The starting design was a 68-residue minibinder that lay against an esterase from Streptococcus pseudoporcinus, using a short strand and a helix.

Target sequence: MVDTFTNLKTHFFALPYTKKKRRVRVLLPNNSSEKNAVNYPVLYMHDGQNLLFDQESFSGNSWKIIESLQAQVFPDIIVVAIDHADTYRLREYAPFPFEKVIPHAVPKDGGNGQDYAKWVVTELKPFIDLNYRTKKDFEHSFLAGSSMGGLITAYTAAQYPNVFGGLGIFSIAS

Starting design: MKKKEGKIKVPPRSKPTEERVGIGLLLVELFLNIVFADSDDEEEMERIRREARESLSSEKGVFETTVN

Here is the predicted structure of the unmutated complex.
Amino acid sequence: MVDTFTNLKTHFFALPYTKKKRRVRVLLPNNSSEKNAVNYPVLYMHDGQNLLFDQESFSGNSWKIIESLQAQVFPDIIVVAIDHADTYRLREYAPFPFEKVIPHAVPKDGGNGQDYAKWVVTELKPFIDLNYRTKKDFEHSFLAGSSMGGLITAYTAAQYPNVFGGLGIFSIAS
Amino acid sequence: MKKKEGKIKVPPRSKPTEERVGIGLLLVELFLNIVFADSDDEEEMERIRREARESLSSEKGVFETTVN
């Protein structure tokens, strides 16, 4: 009795630092519409295009979040997939000018990483917590990403140390 | 030489709950889905799952791995 079409919600946000729209999708636990009094932990993931479906993924292989959750060996969790900025991805995930760490990939004046992290913490998360049955506290809020997505995850956690109580920081070089 | 590294951090303020450990294991599974997308090295994947479970269940609540 699971309706997979009602489990995935799509939102568009105007980013305050670019004025461009950002797609954010929310994947709800199976049966969450039937469980009115249940609140869930929340996993925010950068690079949302790589998370759900192979066809939209950069490599053609998604992270298989839907398949992994269907195995039902993990707790029910709300997943918030934040699309990256396409051709501006590295700029948006760059909180500092660190040319010596990632040469040729980061603008000299730094990127929009500080604005992006601020938007996630001060606008996106409050919106999610208001509109979905979340456990909004530190210990139930998770943030994850890979490569530059991992870097912005680490930056966000350091800058906002009381918001995300669990981090997934992946370095996948290939 | 390729390096593949996953880090899961759970603050050490208290022992991890079963729920938090399970979410950490979900993140490990996502990591495995990408790292082993073109491989079926089930023995290595199971080793990583086992080590992650042990690490995430400890008082530190941290998982780190490097695949070279």
């Amino acid at each position: 009795m699971v309706d997979t079409f009602t489990n995935l919600k799509t939102h568009f946000f105007a980013l305050p630092y670019t004025k461009k729209k950002r797609r954010v999708r929310v994947l709800l636990p199976n049966n969450s519409s039937e469980k009115n009094a249940v609140n869930y932990p929340v996993l925010y993931m950068h690079d949302g295009q790589n998370l759900l479906f192979d066809q939209e993924s950069f490599s053609g292989n998604s992270w298989k979040i839907i398949e992994s959750l269907q195995a039902q060996v993990f707790p029910d969790i709300i997943v918030v997939a934040i699309d990256h900025a396409d051709t501006y991805r590295l700029r948006e995930y760059a909180p500092f000018p660190f040319e010596k760490v990632i040469p040729h990939a980061v603008p000299k004046d730094g990127g929009n990483g500080q604005d992006y992290a601020k938007w996630v913490v001060t606008e996106l998360k409050p919106f999610i917590d208001l509109n979905y049955r979340t456990k909004k506290d530190f210990e139930h809020s998770f943030l994850a990403g890979s490569s530059m997505g991992g870097l912005i995850t680490a930056y966000t956690a350091a800058q906002y140390p009381n918001v995300f109580g669990g981090l997934g920081i992946f370095s996948i070089a290939s | 030489m390729k390096k593949k590294e996953g880090k899961i951090k759970v603050p050490p303020r208290s022992k991890p709950t079963e729920e938090r450990v399970g979410i950490g294991l979900l993140l490990v599974e996502l990591f495995l889905n990408i790292v082993f997308a073109d491989s079926d090295d089930e023995e290595e994947m199971e080793r990583i799952r086992r080590e992650a479970r042990e690490s995430l269940s400890s008082e530190k609540g941290v998982f780190e791995t490097t695949v070279n």

All structures and outcomes here were computed, with each design judged by a prediction of its interface and none by experiment.

The binder's strand paired with the target's, backbone to backbone: binder E5, K7 and K9 hydrogen-bonded to target S171, I169 and L167, respectively. The binder's helix laid I23, L26, L27, L30 and F31 across a hydrophobic surface that included target L43, M45, I65, F74, F142 and F170. At one end of the helix, binder E19 formed a salt bridge with target K135; at the other, binder I34 rested on target W63 and I172. This was the first baseline, the best design so far, against which mutations in the binder were compared.

The first design changed I to Q at position 34 and was predicted to bind better. Glutamine kept isoleucine's contacts with target W63 and I172 and added hydrogen bonds to the backbone of target N61 and S62. It probably suited this spot because its methylene groups can pack while its amide reaches a polar loop. This design became the baseline.

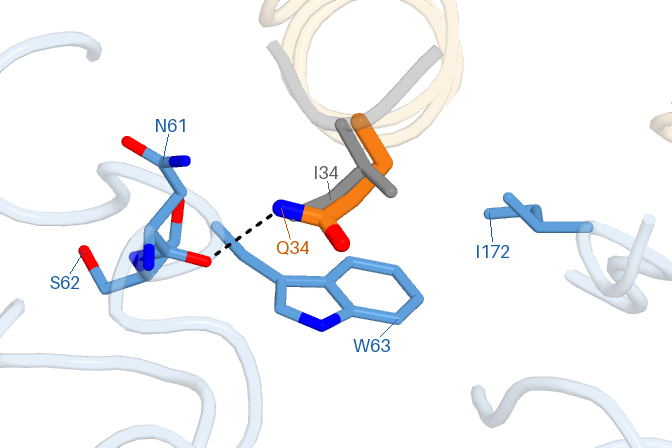
I to Q at position 34 beside target N61, S62, W63 and I172, with the old side chain gray, the new one orange and target residues blue. Dashes in these pictures mark polar contacts in a single prediction; the text goes by what most predictions agree on, which may be fewer bonds.

Changing L to F at position 30 gave a design predicted to bind far worse. Leucine had fitted against target M45, W63 and I65. Phenylalanine gave up M45 and reached L43 and S68, while the binder shifted and lost its strand bonds to target I169 and S171. The rigid ring was probably too bulky to fit with both helix and strand in place.

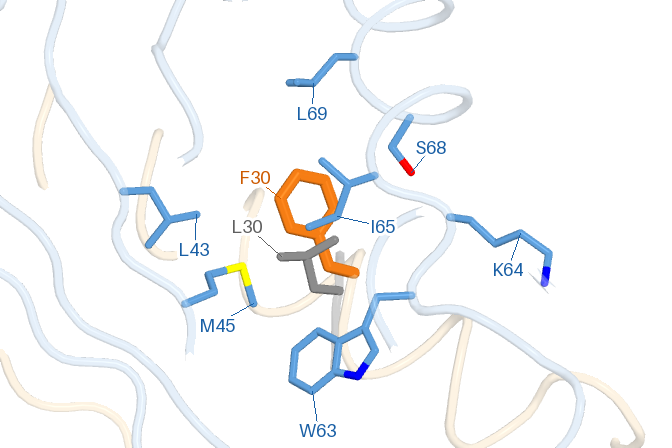
L to F at position 30, with target L43, M45, W63, I65 and S68.

The next design combined K to N at position 4 with G to S at position 22, and it too was predicted to bind far worse. Binder K4 had leaned on target I172, whereas the shorter asparagine found no lasting partner. Serine touched target P75, which glycine had only grazed. The binder moved and its original strand pairing broke, though the loss could not be assigned to either mutation alone.

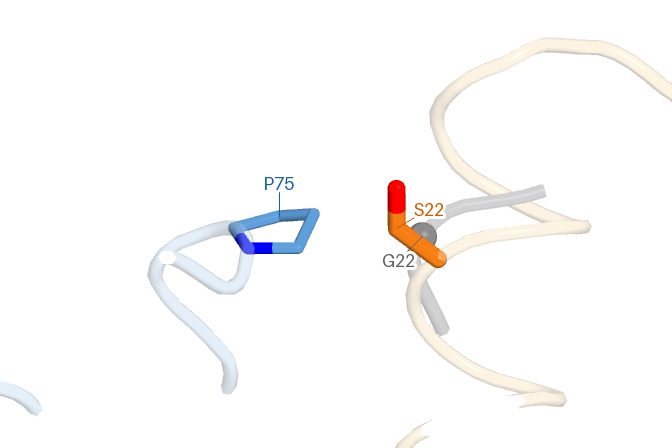
G to S at position 22, with target P75.

With V to P at position 10, the binder was predicted to bind worse. Valine had packed against target F142, and proline made no consistent contact. Farther away, binder F31 and Q34 lost touch with target I172. Proline restricts the backbone and lacks an amide hydrogen, so it may have distorted the strand as well as removing a hydrophobic contact.

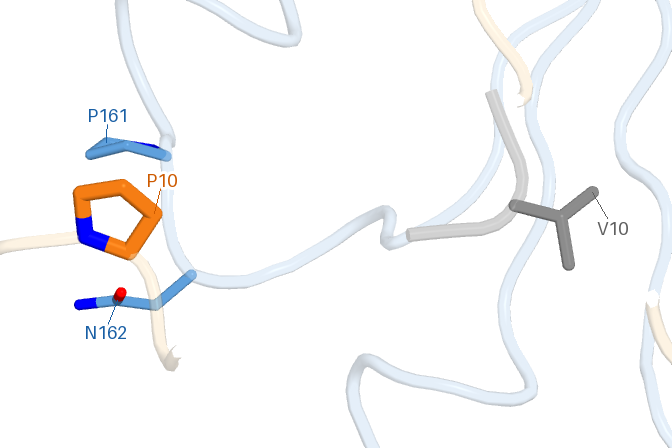
V to P at position 10 near target P161 and N162, with the old binder overlaid on the new pose.

A design carrying E to I at position 19 and L to H at position 30 was predicted to bind far worse. It could not be placed reliably on the target, so its contacts were unknown. Chemically, it removed the charge that had paired with target K135 and put a polar ring where leucine had met target M45, W63 and I65. Either could have been costly.

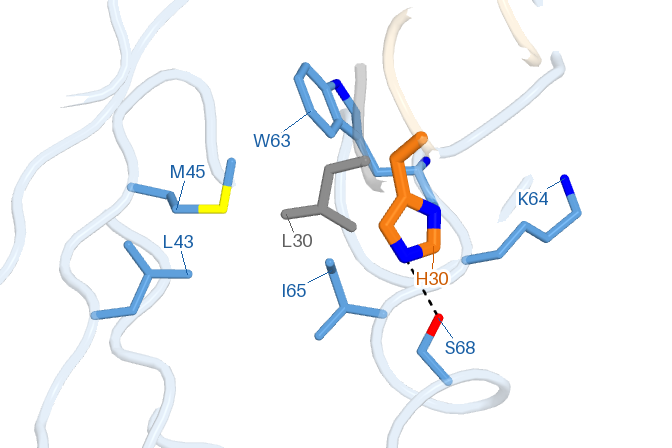
L to H at position 30, with target L43, M45, W63 and I65.

On its own, E to S at position 19 was predicted to make binding far worse. The baseline's glutamate had packed against target P41 and P75, paired with K135 and hydrogen-bonded to H140. Short, neutral serine only brushed this area, and the binder shifted, losing strand bonds to target I169 and S171. The glutamate thus appeared to anchor the wider pose through its reach and charge.

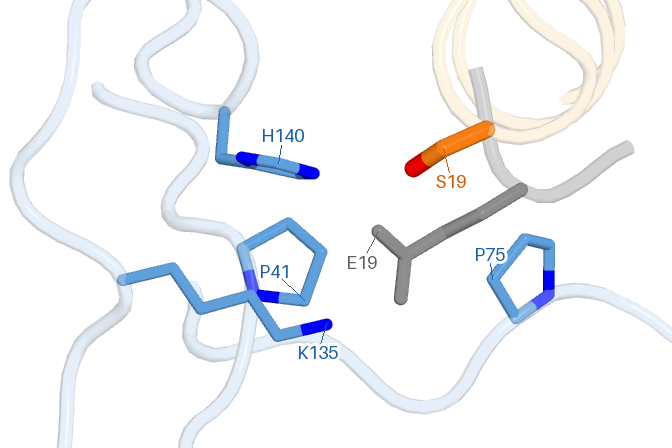
E to S at position 19, with target P41, P75, K135 and H140.

Pairing E to V at position 19 with L to F at position 30 produced a design predicted to bind far worse, with no dependable placement on the target. Valine could not replace the salt bridge to target K135, and phenylalanine had already fared badly alone, so nothing suggested that one compensated for the other.

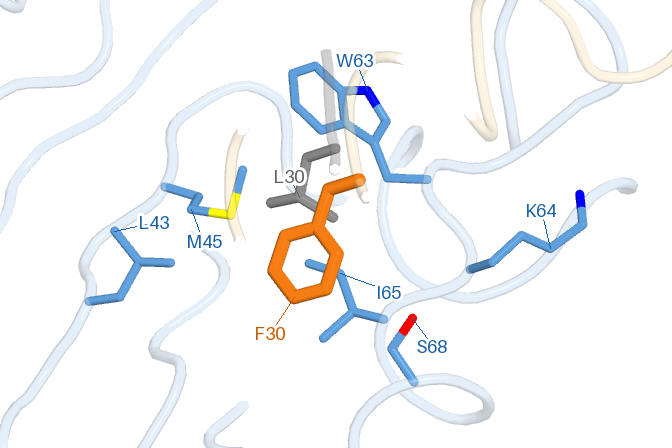
L to F at position 30, with target M45, W63, I65 and neighbouring residues.

R to K at position 20, together with L to F at position 25, was also predicted to bind far worse. Arginine had hydrogen-bonded to the backbone of target E139 and G165. Lysine kept the G165 bond, formed a salt bridge with E139 and touched F142, while position 25 only skimmed target F74 before and after. The binder nevertheless shifted and lost strand bonds. Arginine's broader hydrogen-bonding group may have mattered, but the mutations were not tested separately.

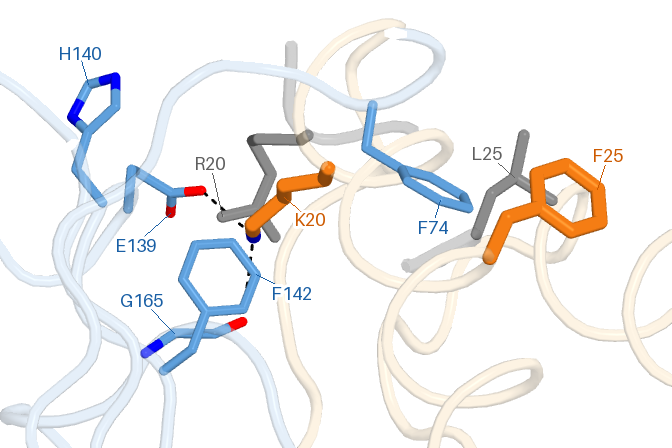
R to K at position 20 and L to F at position 25, with target F74, E139, F142 and G165.

The design with K to L at position 7 and P to A at position 11 was predicted to bind far better. Proline had only grazed target G165, whereas alanine formed a backbone hydrogen bond with target L167. The strand's register, meaning which residues face each other, slid by two: position 7 moved from target I169 to S171, binder K9 from L167 to I169, and binder E5 from S171 to A173. Binder R13 now hydrogen-bonded to the backbone of target A157 and settled among F138, G165 and L167.

Restoring an amide hydrogen at position 11 plausibly allowed the longer pairing, although neither mutation was isolated. Both joined Q34 in the new baseline.

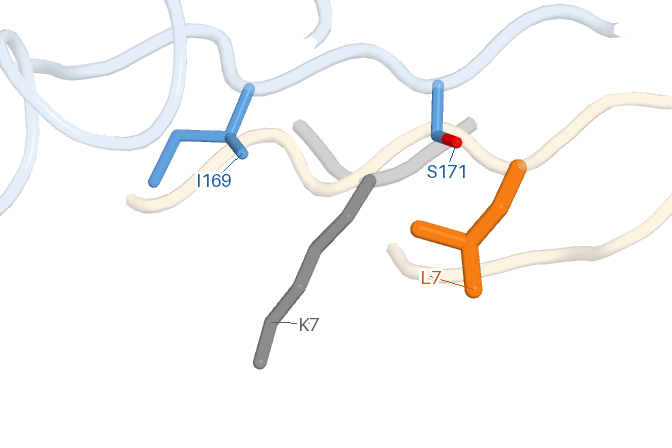
K to L at position 7 beside target I169 and S171, with the old binder overlaid on the new pose.

Combining R to E at position 13 with G to E at position 22 gave a design predicted to bind worse. Arginine had packed into its site and hydrogen-bonded to the backbone of target A157, F164 and G165. Glutamate lost these contacts and lay near the like charge of target E139, and the strand slipped back to its earlier register. Binder E22 gained contact with target P75, but its own effect was unclear.

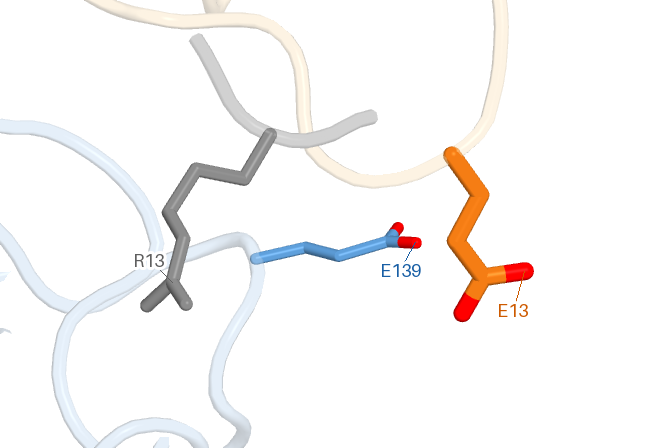
R to E at position 13 near target E139, with the old binder overlaid on the new pose.

The single mutation G to I at position 22 was predicted to bind worse. Isoleucine packed against target F74 and P75, which glycine had hardly reached. However, binder R20 lost its hydrogen bonds to target E139 and G165, and binder L25 left F74. A side chain here may have nudged the helix away from more useful contacts.

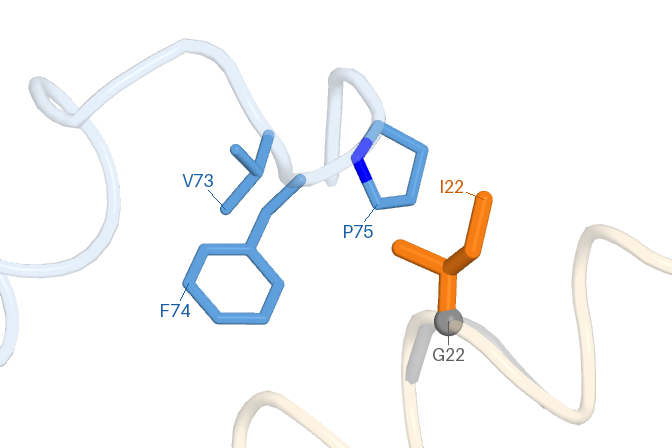
G to I at position 22, with target V73, F74 and P75.

When E to D at position 19 accompanied Q to E at position 34, the design was predicted to bind worse. Aspartate kept the salt bridge with target K135 but no longer reached P75. Binder E34 still packed on target W63 and I172 but lost the bonds to N61 and S62, probably because a carboxylate cannot donate hydrogen bonds as an amide does. Binder R20 also lost its bonds to the target backbone. Either mutation could have contributed.

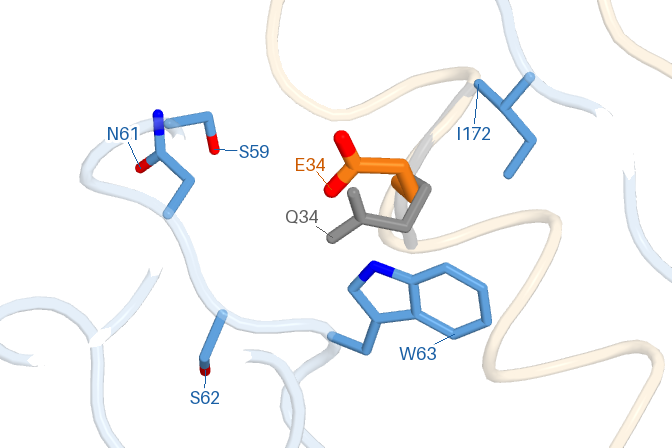
Q to E at position 34, with target N61, S62, W63 and I172.

Replacing S with Y at position 14 was predicted to make the binder bind worse. Serine had lain loosely beside target F138, E139 and G165. Tyrosine packed against E139, and binder E19 gained a hydrogen bond to target H140. The contacts did not explain the decline.

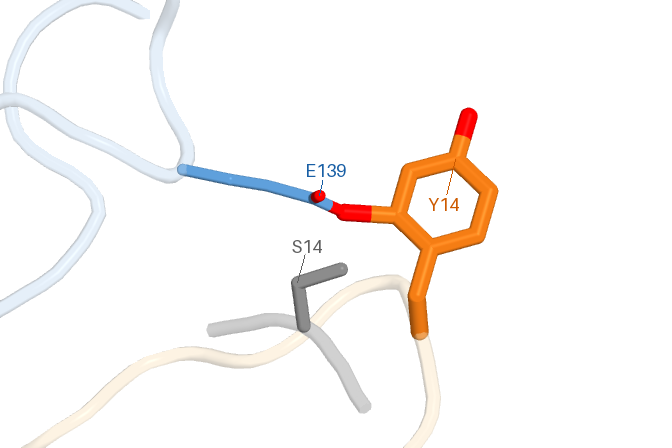
S to Y at position 14 beside target E139, with the old binder overlaid on the new pose.

I to Y at position 8 and A to M at position 11 together gave a design predicted to bind far worse. Isoleucine had packed on target F170, while tyrosine found no stable contact. Methionine bonded to the backbone of target G165 in place of L167, and binder E5 lost its bond to target A173. One or both larger side chains seemed to have unseated the strand.

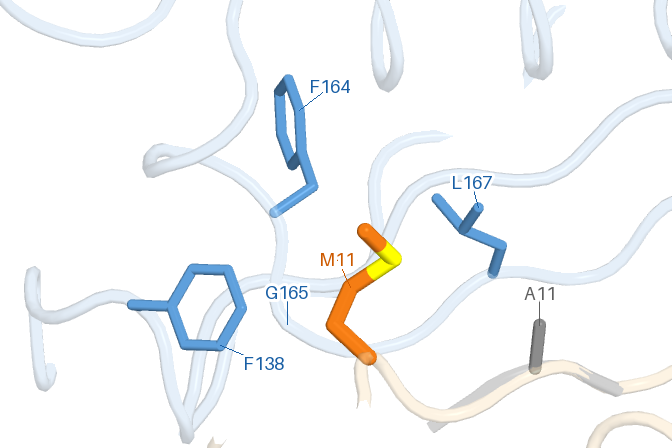
A to M at position 11 near target F138, F164, G165 and L167, with the old binder overlaid on the new pose.

Taken alone, R to E at position 13 was predicted to bind worse. Glutamate retained none of arginine's contacts around target F138, A157 and G165, and the strand again returned to its earlier register. The mutation at position 22 was therefore unnecessary for that slip, suggesting that binder R13 helped hold the strand in place.

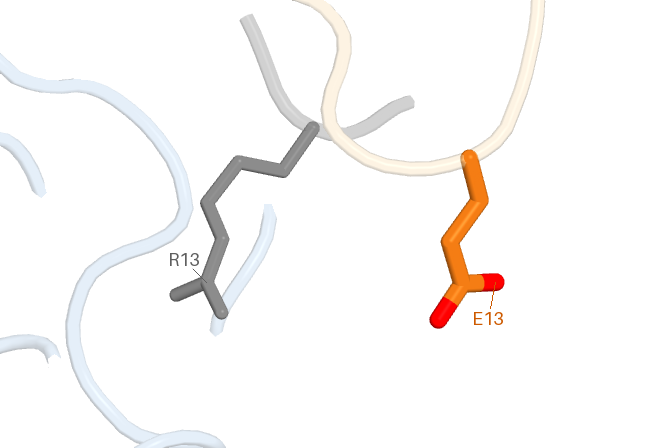
R to E at position 13, with the old binder overlaid on the new pose and no target residue close enough to draw.

A design with L to K at position 7 and Q to P at position 34 was predicted to bind worse. Lysine kept the backbone bond to target S171, so that pairing did not require leucine. Proline lost glutamine's contacts with target N61, S62, W63 and I172, and nearby binder L30 and F31 lost W63 and I172, respectively. This pointed to a disturbed helix end, although lysine's share remained unknown.

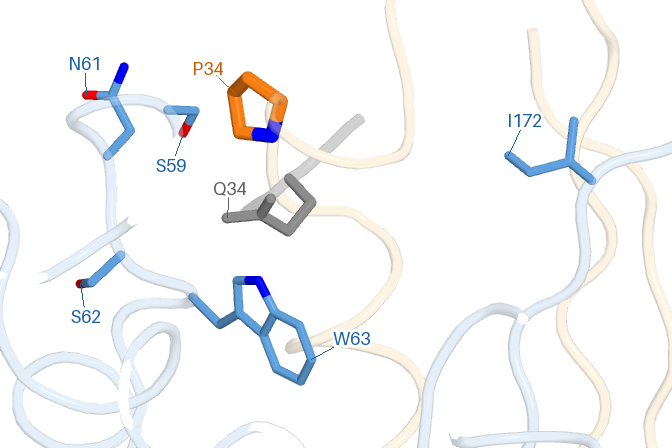
Q to P at position 34, with target N61, S62, W63 and I172.

The best design overall carried K to L at position 7, P to A at position 11 and I to Q at position 34. It had a confidently modelled interface and was predicted to bind far better than the start.

Final design: MKKKEGLIKVAPRSKPTEERVGIGLLLVELFLNQVFADSDDEEEMERIRREARESLSSEKGVFETTVN

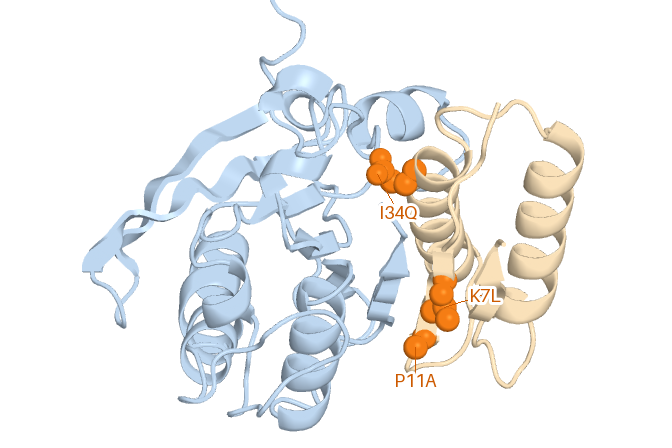
The whole final complex, with the target pale blue, the binder pale orange and side chains that differ from the start as orange spheres.

For this target, the predictions favored a binder strand paired through positions 5, 7, 9 and 11 with target A173, S171, I169 and L167. The best version had isoleucine at 8 against target F170, a small non-proline residue at 11, and arginine at 13 reaching the target backbone. Along the helix, they favored a long acidic side chain at 19 for target K135, a leucine-sized hydrophobe at 30, and an amide at 34 for the target loop at N61 and S62. Arginine at 20 was worth keeping on less direct evidence, while the hydrophobic residues at 23, 26, 27 and 31 were never varied.

The predictions disfavored proline at 10, acid at 13, aromatic rings at 14 and 30, loss of the charge at 19, and bulk in place of glycine at 22. A new local contact was generally a poor trade when it displaced the strand or helix.